# Side-chain substitutions at an antibody interface with ribosomal protein uL23

## The target and its site

The target is uL23, a protein of the large ribosomal subunit, and the binder is an antibody Fv.

Target sequence: MNTAQATKIIIRPYITEKTFALIEKDARICFIVDTESNKNMIKEAIKTLYEEDAIDINTARTISGKKAFVKFETVEKARDLATKIGML

Starting design: VH: QVQLVQSGAEVKKPGSSVKVSCKASGGSFKYHVTHWVRQAPGQGLEWMGGIFTFWGRTDYNQRFKGRVTITADESTSTAYMELSSLRSEDTAVYYCARLPVPYFEGGNKDYWGQGTLVTVSS VL: DIVMTQTPLSLSVTPGQPASISCRSSQSVVHITGVQRLHWYLQKPGQSPQLLIYFASNRFSGVPDRFSGSGSGTDFTLKISRVEAEDVGVYYCMQVRGIPLTFGQGTKLEIK

Structure prediction before any mutation:
């Protein structure tokens, strides 16, 4: 998967106080993802864009779009990635 | 609606320290970065640093390294900026601010305190 | 440090006429997410800075539509289609891509 394909799958971070709390609570970052994407596509896109391994992914369709709650190996890795992708 | 209210003006001697407070009201404190920006009389704006209380993360402008300490007290929703070893060129208005964050739901926010004049003179 | 350079530093405009301010950065202000991490502020006399345009082209809430921002990478422009008396003050661009965050020198806008 190249960067262009990955950018079509991972659209943007979804940032609220509740999704910030998930970083500390469960090492998860929430993204808006392409509605036709599946968990394997999301996992591959995260690796392509950010060079990190998603160890679990939950998805939900909402009014805001399709959300992916992506779990990383540690809270520290999730914090570092959130900082790197401009969530601050 | 968030409001940032800063402590009052101060007159200081060279070599001393000043600590400016910035109290946030309305909305969450710990999930936001508080930035500090100063402006010398008739001059432009200069970023000093910022703090993200939730993770205890602080970033500083290296030109102030060793002289600036930025802290926060979540229980009072107050951020602080302390500048030590004051010089006459530190005479400025000091602002606290919250700046836009990309993709923050509920729209982007931008809030500035009213400014705190710090005068350093012999 | 990313150096932000504004031109012109001073601008005198007849009411109703357009104005344009340039901001150039020494390095790209594009974040890895594609966001142009560049803001425009107006500081009216005796006031705190107020946001006009965020992330290069987004007009902040309550800002009149005569203000627009454009550009990408290292070259950004703020335009005022019809200058009004209330637009007097100093305009700053600000990059929020890299630490330290940095401002342009400011552009003072006056009415002729």
């Amino acid at each position: 998967m190249n960067t262009a394909q990955a950018t079509k799958i991972i659209i943007r971070p979804y940032i609220t106080e509740k999704t910030f709390a998930l970083i500390e609570k469960d090492a998860r970052i929430c993204f808006i993802v392409d509605t036709e994407s599946n968990k394997n596509m999301i996992k591959e896109a995260i690796k392509t864009l950010y060079e990190e391994d998603a160890i679990d992914i939950n998805t939900a369709r909402t009014i805001s779009g399709k959300k992916a709650f992506v779990k990383f190996e540690t809270v520290e890795k999730a914090r570092d990635l959130a900082t790197k992708i401009g969530m601050l | 609606q968030v409001q940032l209210v800063q402590s009052g003006a101060e007159v200081k001697k060279p070599g001393s320290s000043v600590k400016v407070s910035c109290k946030a009201s309305g909305g969450s404190f710990k999930y936001h970065v508080t930035h500090w920006v100063r402006q010398a009389p008739g001059q432009g704006l200069e970023w000093m640093g910022g703090i993200f209380t939730f993770w205890g993360r602080t970033d500083y402008n290296q030109r102030f390294k060793g002289r600036v300490t930025i802290t926060a007290d979540e229980s009072t929703s107050t951020a602080y900026m302390e500048l030590s070893s004051l010089r006459s060129e530190d005479t400025a208005v000091y602002y606290c601010a919250r700046l836009p964050v990309p993709y923050f739901e509920g729209g982007n926010k931008d809030y500035w305190g009213q400014g705190t004049l710090v005068t350093v003179s012999s | 440090d990313i150096v932000m350079t504004q031109t012109p530093l001073s601008l005198s405009v007849t009411p109703g006429q357009p104005a344009s301010i340039s901001c150039r950065s020494s390095q790209s202000v594009v974040h890895i997410t594609g966001v142009q991490r560049l803001h425009w502020y107006l500081q009216k006399p005796g006031q705190s800075p107020q946001l006009l345009i965020y992330f290069a082209s987004n007009r902040f809430s309550g800002v009149p539509d005569r203000f627009s921002g454009s550009g990408s990478g290292t070259d950004f422009t703020l335009k005022i289609s019809r200058v009004e008396a209330e637009d007097v003050g100093v305009y700053y661009c600000m990059q929020v891509r890299g630490i330290p965050l940095t401002f342009g020198q400011g552009t003072k806008l006056e009415i002729k």

Antibody residues carry the prefix H: (heavy chain) or L: (light chain), and target residues have none. Numbering is sequential along each chain rather than following an antibody scheme.

The site mainly joins two stretches of uL23. R12 to E24 runs from a strand through a loop into a helix bearing F20, while R79 to L88 forms a helix and a short tail. In the starting design, CDR-H3 lies along the strand and loop, CDR-H1 and CDR-H2 gather around F20, and CDR-L1 meets K84 and I85. All structures and binding effects here are computational predictions that only experiments could confirm.

## CDR-H3 and CDR-L1 along the two stretches

The H:F104W substitution in CDR-H3 is predicted to strengthen binding. Phenylalanine rests against I15, whereas tryptophan keeps that contact and extends to T16 and E17. The larger ring probably helps by covering more of this surface. The mutant becomes the best design so far.

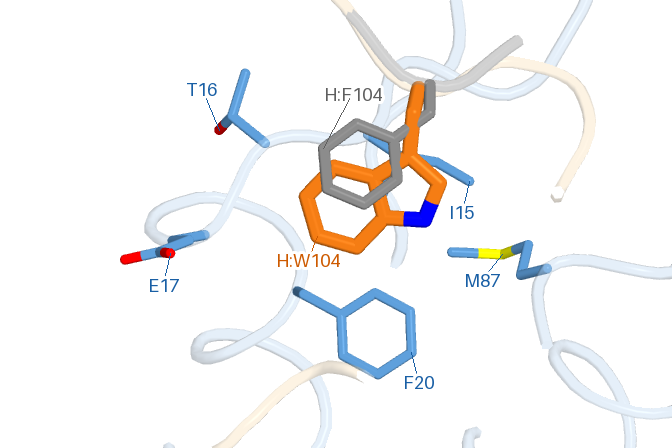
H:F104W beside I15, T16, E17, F20 and M87, with the old side chain in gray, the new one in orange and target residues in blue. Only one of the repeated predictions is pictured each time, with dashes for its possible hydrogen bonds; only those that persist from model to model count as bonds in the text.

With L:H31D in CDR-L1, computed binding goes up, and the substitution is kept. Histidine hydrogen-bonds to the K84 backbone and lies against I85. Aspartate only grazes these residues, but neighbouring L:I32 gains contact with I85. A small, negative side chain may let the loop settle near the positive K84, although no salt bridge appears.

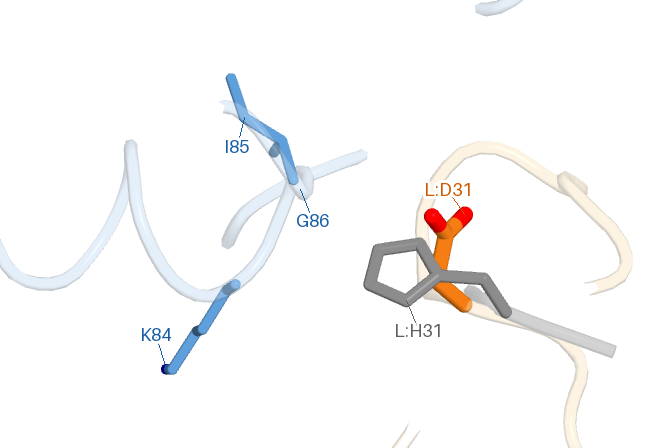
L:H31D beside K84, I85 and G86.

H:Y103N in CDR-H3 leaves computed binding about the same. Like tyrosine, asparagine contacts R12, P13 and I15 and forms a backbone-to-backbone hydrogen bond with I15. Such a bond does not use the side chain, which may explain why the ring seems dispensable. Tyrosine stays.

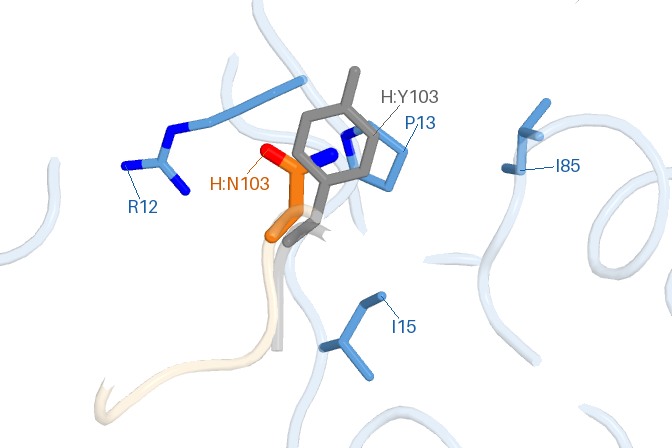
H:Y103N beside R12, P13, I15 and I85.

## Around the target's C-terminal helix and tail

The CDR-H2 mutant H:R57Y is predicted to bind about as well as the best design so far and is not adopted. Arginine hydrogen-bonds to T83 and leans on L88, while tyrosine merely brushes R79, D80, T83 and L88. H:W55 also loses contact with A82. The arginine's interactions apparently contribute little net benefit.

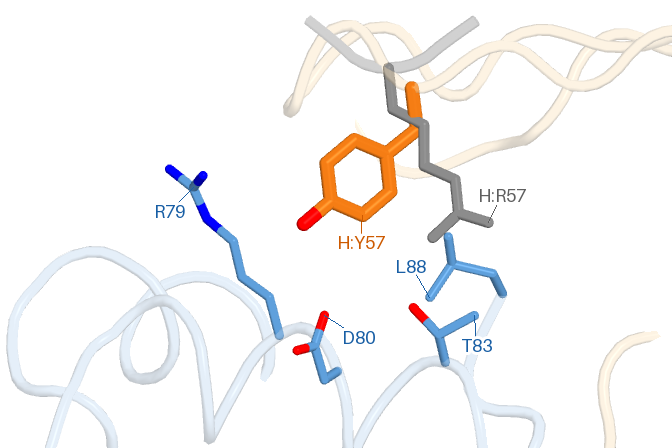
H:R57Y beside R79, D80, T83 and L88.

L:D31Y in CDR-L1 is expected to hurt binding, so aspartate remains. In place of aspartate's glancing contacts, tyrosine hydrogen-bonds to the backbone of T83 and K84 and covers K84, I85 and G86. L:R37 gains a hydrogen bond to the L88 backbone, while H:F54 loses A21. These richer contacts do not explain the result. Aspartate outperforms both histidine and tyrosine, suggesting that small size or negative charge matters more here than direct contact.

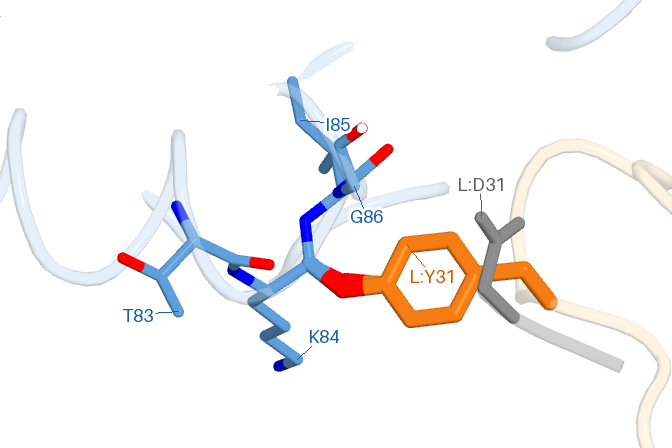
L:D31Y beside T83, K84, I85 and G86.

Computed binding goes down with H:V33W in CDR-H1, and valine is retained. Valine scarcely reaches L88, whereas tryptophan sits against it. The added contact does not account for the decline, though a bulky ring may be hard to accommodate where H:F52, H:W55 and H:V101 already surround L88.

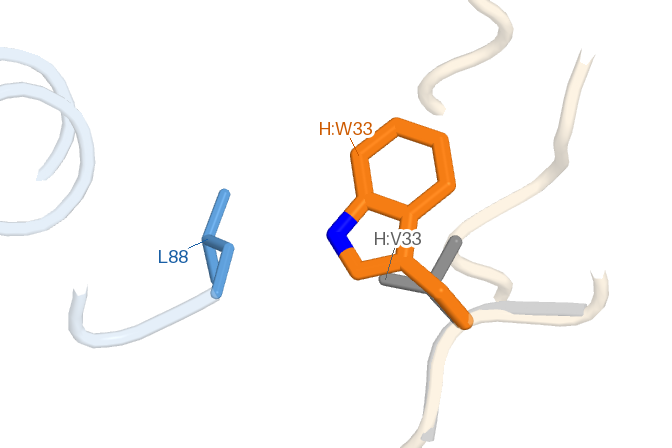
H:V33W beside L88.

## The F20 helix and the I85 patch

H:F54L in CDR-H2 is expected to help binding and is carried forward. Phenylalanine spans F20, A21 and E24, while leucine touches only F20. H:W55 loses close contact with I23, E24 and A82 but keeps its hydrogen bond to E24. Meanwhile, H:W104 regains T16 and E17, contacts that vary between models. A smaller hydrophobic side chain may let the heavy chain sit more comfortably along the helix, but the contacts offer no clear explanation.

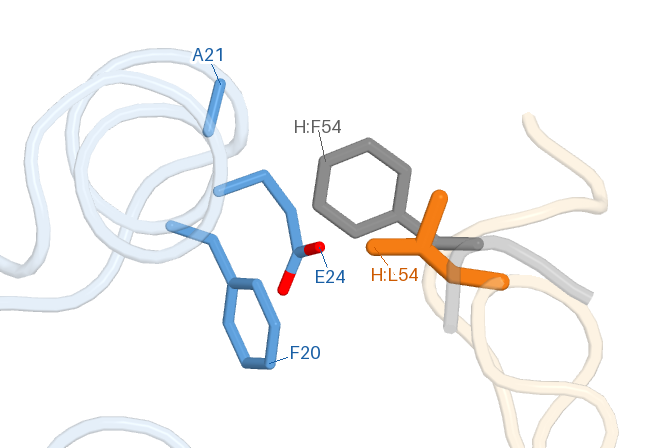
H:F54L beside F20, A21 and E24.

The mutant combining H:Y31T in CDR-H1 with L:T33I in CDR-L1 is predicted to bind worse, and neither substitution is kept. H:Y31 lies against E17 and F20; threonine keeps E17 and adds a hydrogen bond to it, but gives up F20. On the light chain, isoleucine extends the I85 contact to P13 and Y50.

Elsewhere, H:W55 recovers contact with I23 and E24, H:V101 loses L88, and H:Y103 loses I15, including the backbone hydrogen bond. The losses at F20 and along CDR-H3 may outweigh the gains, but neither substitution can be blamed alone.

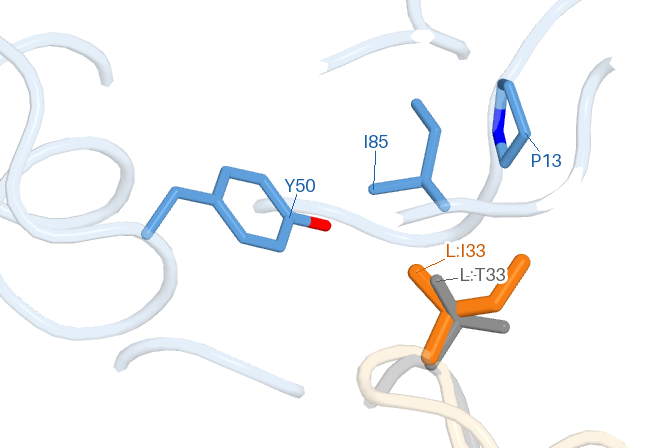
L:T33I beside P13, Y50 and I85.

## Between the E24 and R79 helices

H:W55L in CDR-H2 is predicted to weaken binding greatly. Tryptophan bridges the two stretches of the site, touching F20, R79 and L88 while hydrogen-bonding to E24. Leucine keeps only the R79 and L88 side. L:R37 gains contact with G86, but H:V33 and H:V101 lose L88. Hydrophobic character alone seems insufficient, and tryptophan stays.

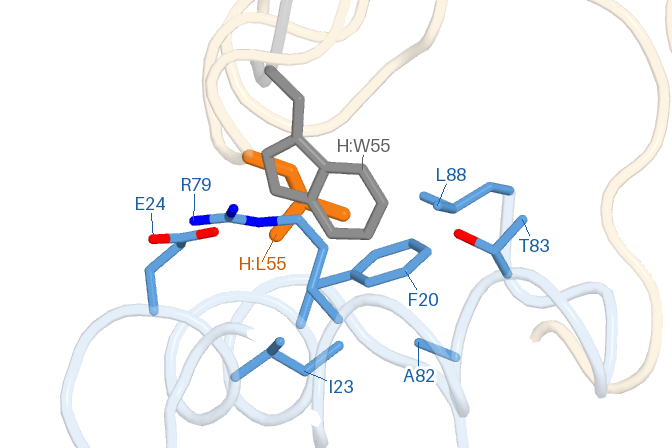
H:W55L among F20, I23, E24, R79, A82, T83 and L88.

With H:W55Y, computed binding goes down sharply, and the mutant is set aside. Tyrosine preserves the E24 hydrogen bond and touches E24, R79 and L88, but lacks tryptophan's contact with F20. H:L54 also loses F20, H:V101 loses L88, and L:R37 loses its hydrogen bond to the G86 backbone. Even an aromatic hydrogen-bond donor falls short, which suggests that the size and shape of the indole ring matter.

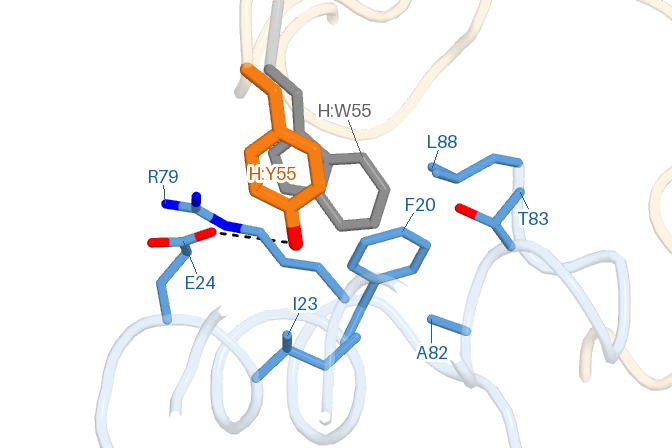
H:W55Y among F20, I23, E24, R79, A82, T83 and L88.

The H:W55E mutant is predicted to bind far worse and is discarded. Glutamate forms a salt bridge with R79 but gives up F20 and L88, and it places a negative charge near E24, where tryptophan donates a hydrogen bond. H:H32 gains a hydrogen bond to E17, while H:Y31 loses E17, H:L54 loses F20 and H:V101 loses L88. Repulsion may add to the cost, though the neutral replacements suggest that losing the indole is damaging enough.

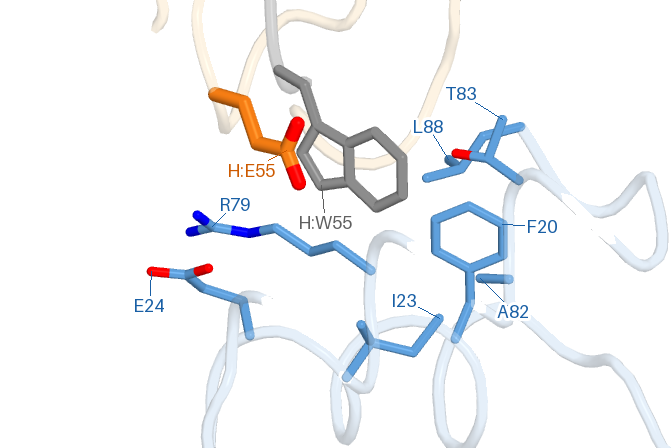
H:W55E among F20, I23, E24, R79, A82, T83 and L88.

## CDR-L1 near Y50

L:T33N has no appreciable effect on computed binding, so threonine remains. Asparagine trades threonine's contact with I85 for a hydrogen bond to Y50. H:R57 loses its bond to T83, H:V101 loses M87 and H:P102 loses G86. The new polar interaction may offset these losses, or all may be minor.

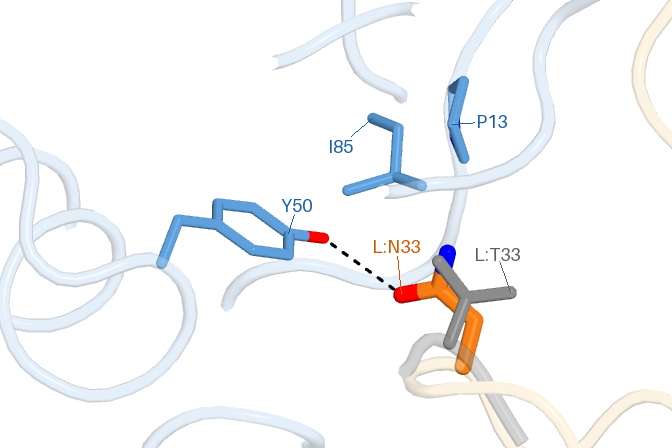
L:T33N beside P13, Y50 and I85.

## CDR-H1 and CDR-H2 from E17 to E24

Together, H:S28K and H:W55Q are expected to hurt binding severely, and both are dropped. Lysine rests against E17 without serine's hydrogen bond. Glutamine touches E24 and R79 but lacks tryptophan's hydrogen bond and its reach to F20 and L88. L:R37 gains contact with G86, while H:L54 loses F20, H:V101 loses L88 and H:Y103 loses I15. The single substitutions of H:W55 suggest that its removal could explain the decline, leaving the effect of H:S28K unknown.

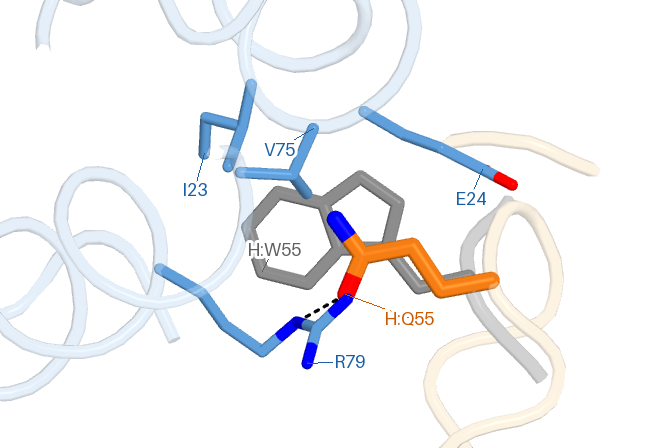
H:W55Q beside I23, E24, V75 and R79, with the old binder laid onto the new pose.

Pairing H:Y31L with H:F52Y is predicted to weaken binding markedly, and the best design so far stands. Leucine retains the contacts of H:Y31 with E17 and F20. H:F52 touches both F20 and L88, but its tyrosine replacement holds only L88. In addition, H:W55 loses F20, H:R57 loses its T83 hydrogen bond and H:V101 loses L88. The added hydroxyl may disturb a hydrophobic cluster, although neither substitution is tested alone.

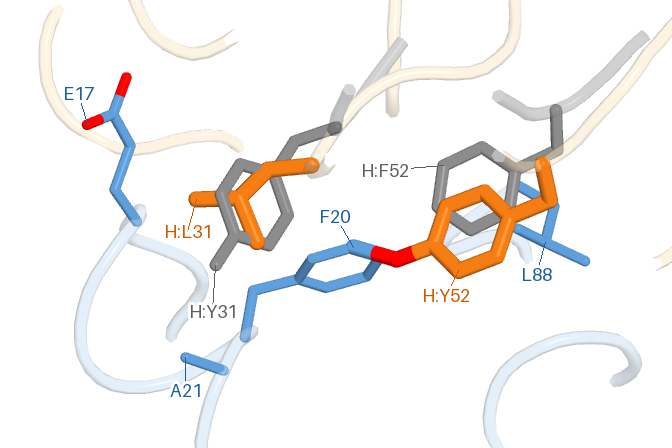
H:Y31L and H:F52Y beside E17, F20, A21 and L88.

## CDR-H3 and CDR-L1 around G86

With H:P100H in CDR-H3 and L:R37K in CDR-L1, computed binding goes up, and both are kept. Neither proline nor histidine makes a persistent target contact. Arginine hydrogen-bonds to the G86 backbone, whereas lysine only skims that residue. Contact with G86 also passes from H:P102 to H:Y103. Replacing a rigid proline may let CDR-H3 adjust, but the contacts do not establish a cause, and the credit belongs to the pair.

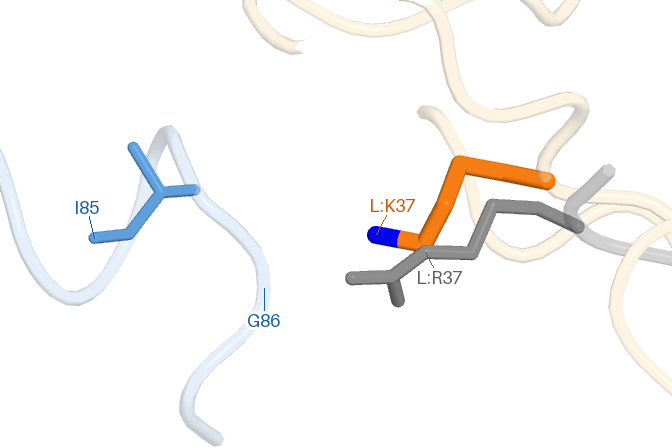
L:R37K beside I85 and G86.

## The interface as a whole

The best design overall carries H:F54L, H:P100H, H:F104W, L:H31D and L:R37K. It is predicted to bind far better than the starting design, and its interface is modelled with confidence.

Final design: VH: QVQLVQSGAEVKKPGSSVKVSCKASGGSFKYHVTHWVRQAPGQGLEWMGGIFTLWGRTDYNQRFKGRVTITADESTSTAYMELSSLRSEDTAVYYCARLHVPYWEGGNKDYWGQGTLVTVSS VL: DIVMTQTPLSLSVTPGQPASISCRSSQSVVDITGVQKLHWYLQKPGQSPQLLIYFASNRFSGVPDRFSGSGSGTDFTLKISRVEAEDVGVYYCMQVRGIPLTFGQGTKLEIK

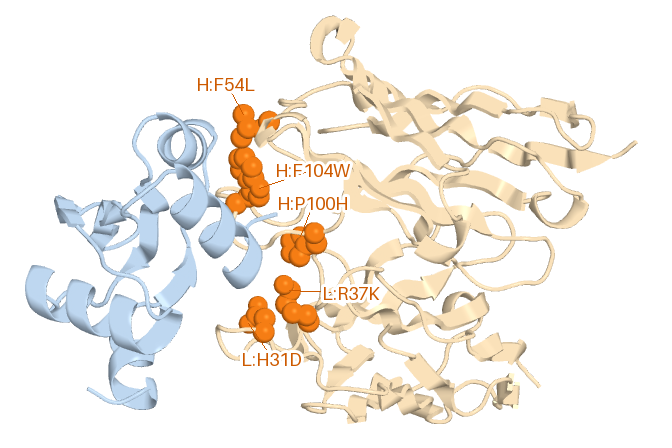
The whole final complex, with uL23 in pale blue, the antibody in pale orange and side chains that differ from the start as orange spheres.

The predictions favor a binder that joins the F20 helix to the L88 tail through a hydrophobic, largely aromatic cluster. Tryptophan at H:55 is the clearest preference, since leucine, tyrosine and glutamate each greatly weaken computed binding. In the final model it hydrogen-bonds to E24 and contacts R79 and L88, while F20 is covered by H:Y31, H:F52, H:L54 and H:W104. H:Y31 and H:F52 appear worth keeping, though the evidence comes from double mutants. The contact between H:V101 and L88 also seems worth preserving, as it disappears in every mutant with a large predicted loss.

Along the target's loop, the predictions favor tryptophan at H:104, flanked by backbone hydrogen bonds from H:Y103 and H:E105 to I15. Elsewhere they favor leucine over phenylalanine at H:54, a small acidic residue at L:31, and histidine at H:100 paired with lysine at L:37. Asparagine at H:103 or L:33 and tyrosine at H:57 are tolerated without benefit. The changes to avoid, by these predictions, are replacing H:W55 and placing bulky aromatics at H:33 or L:31, where added contact comes with weaker computed binding.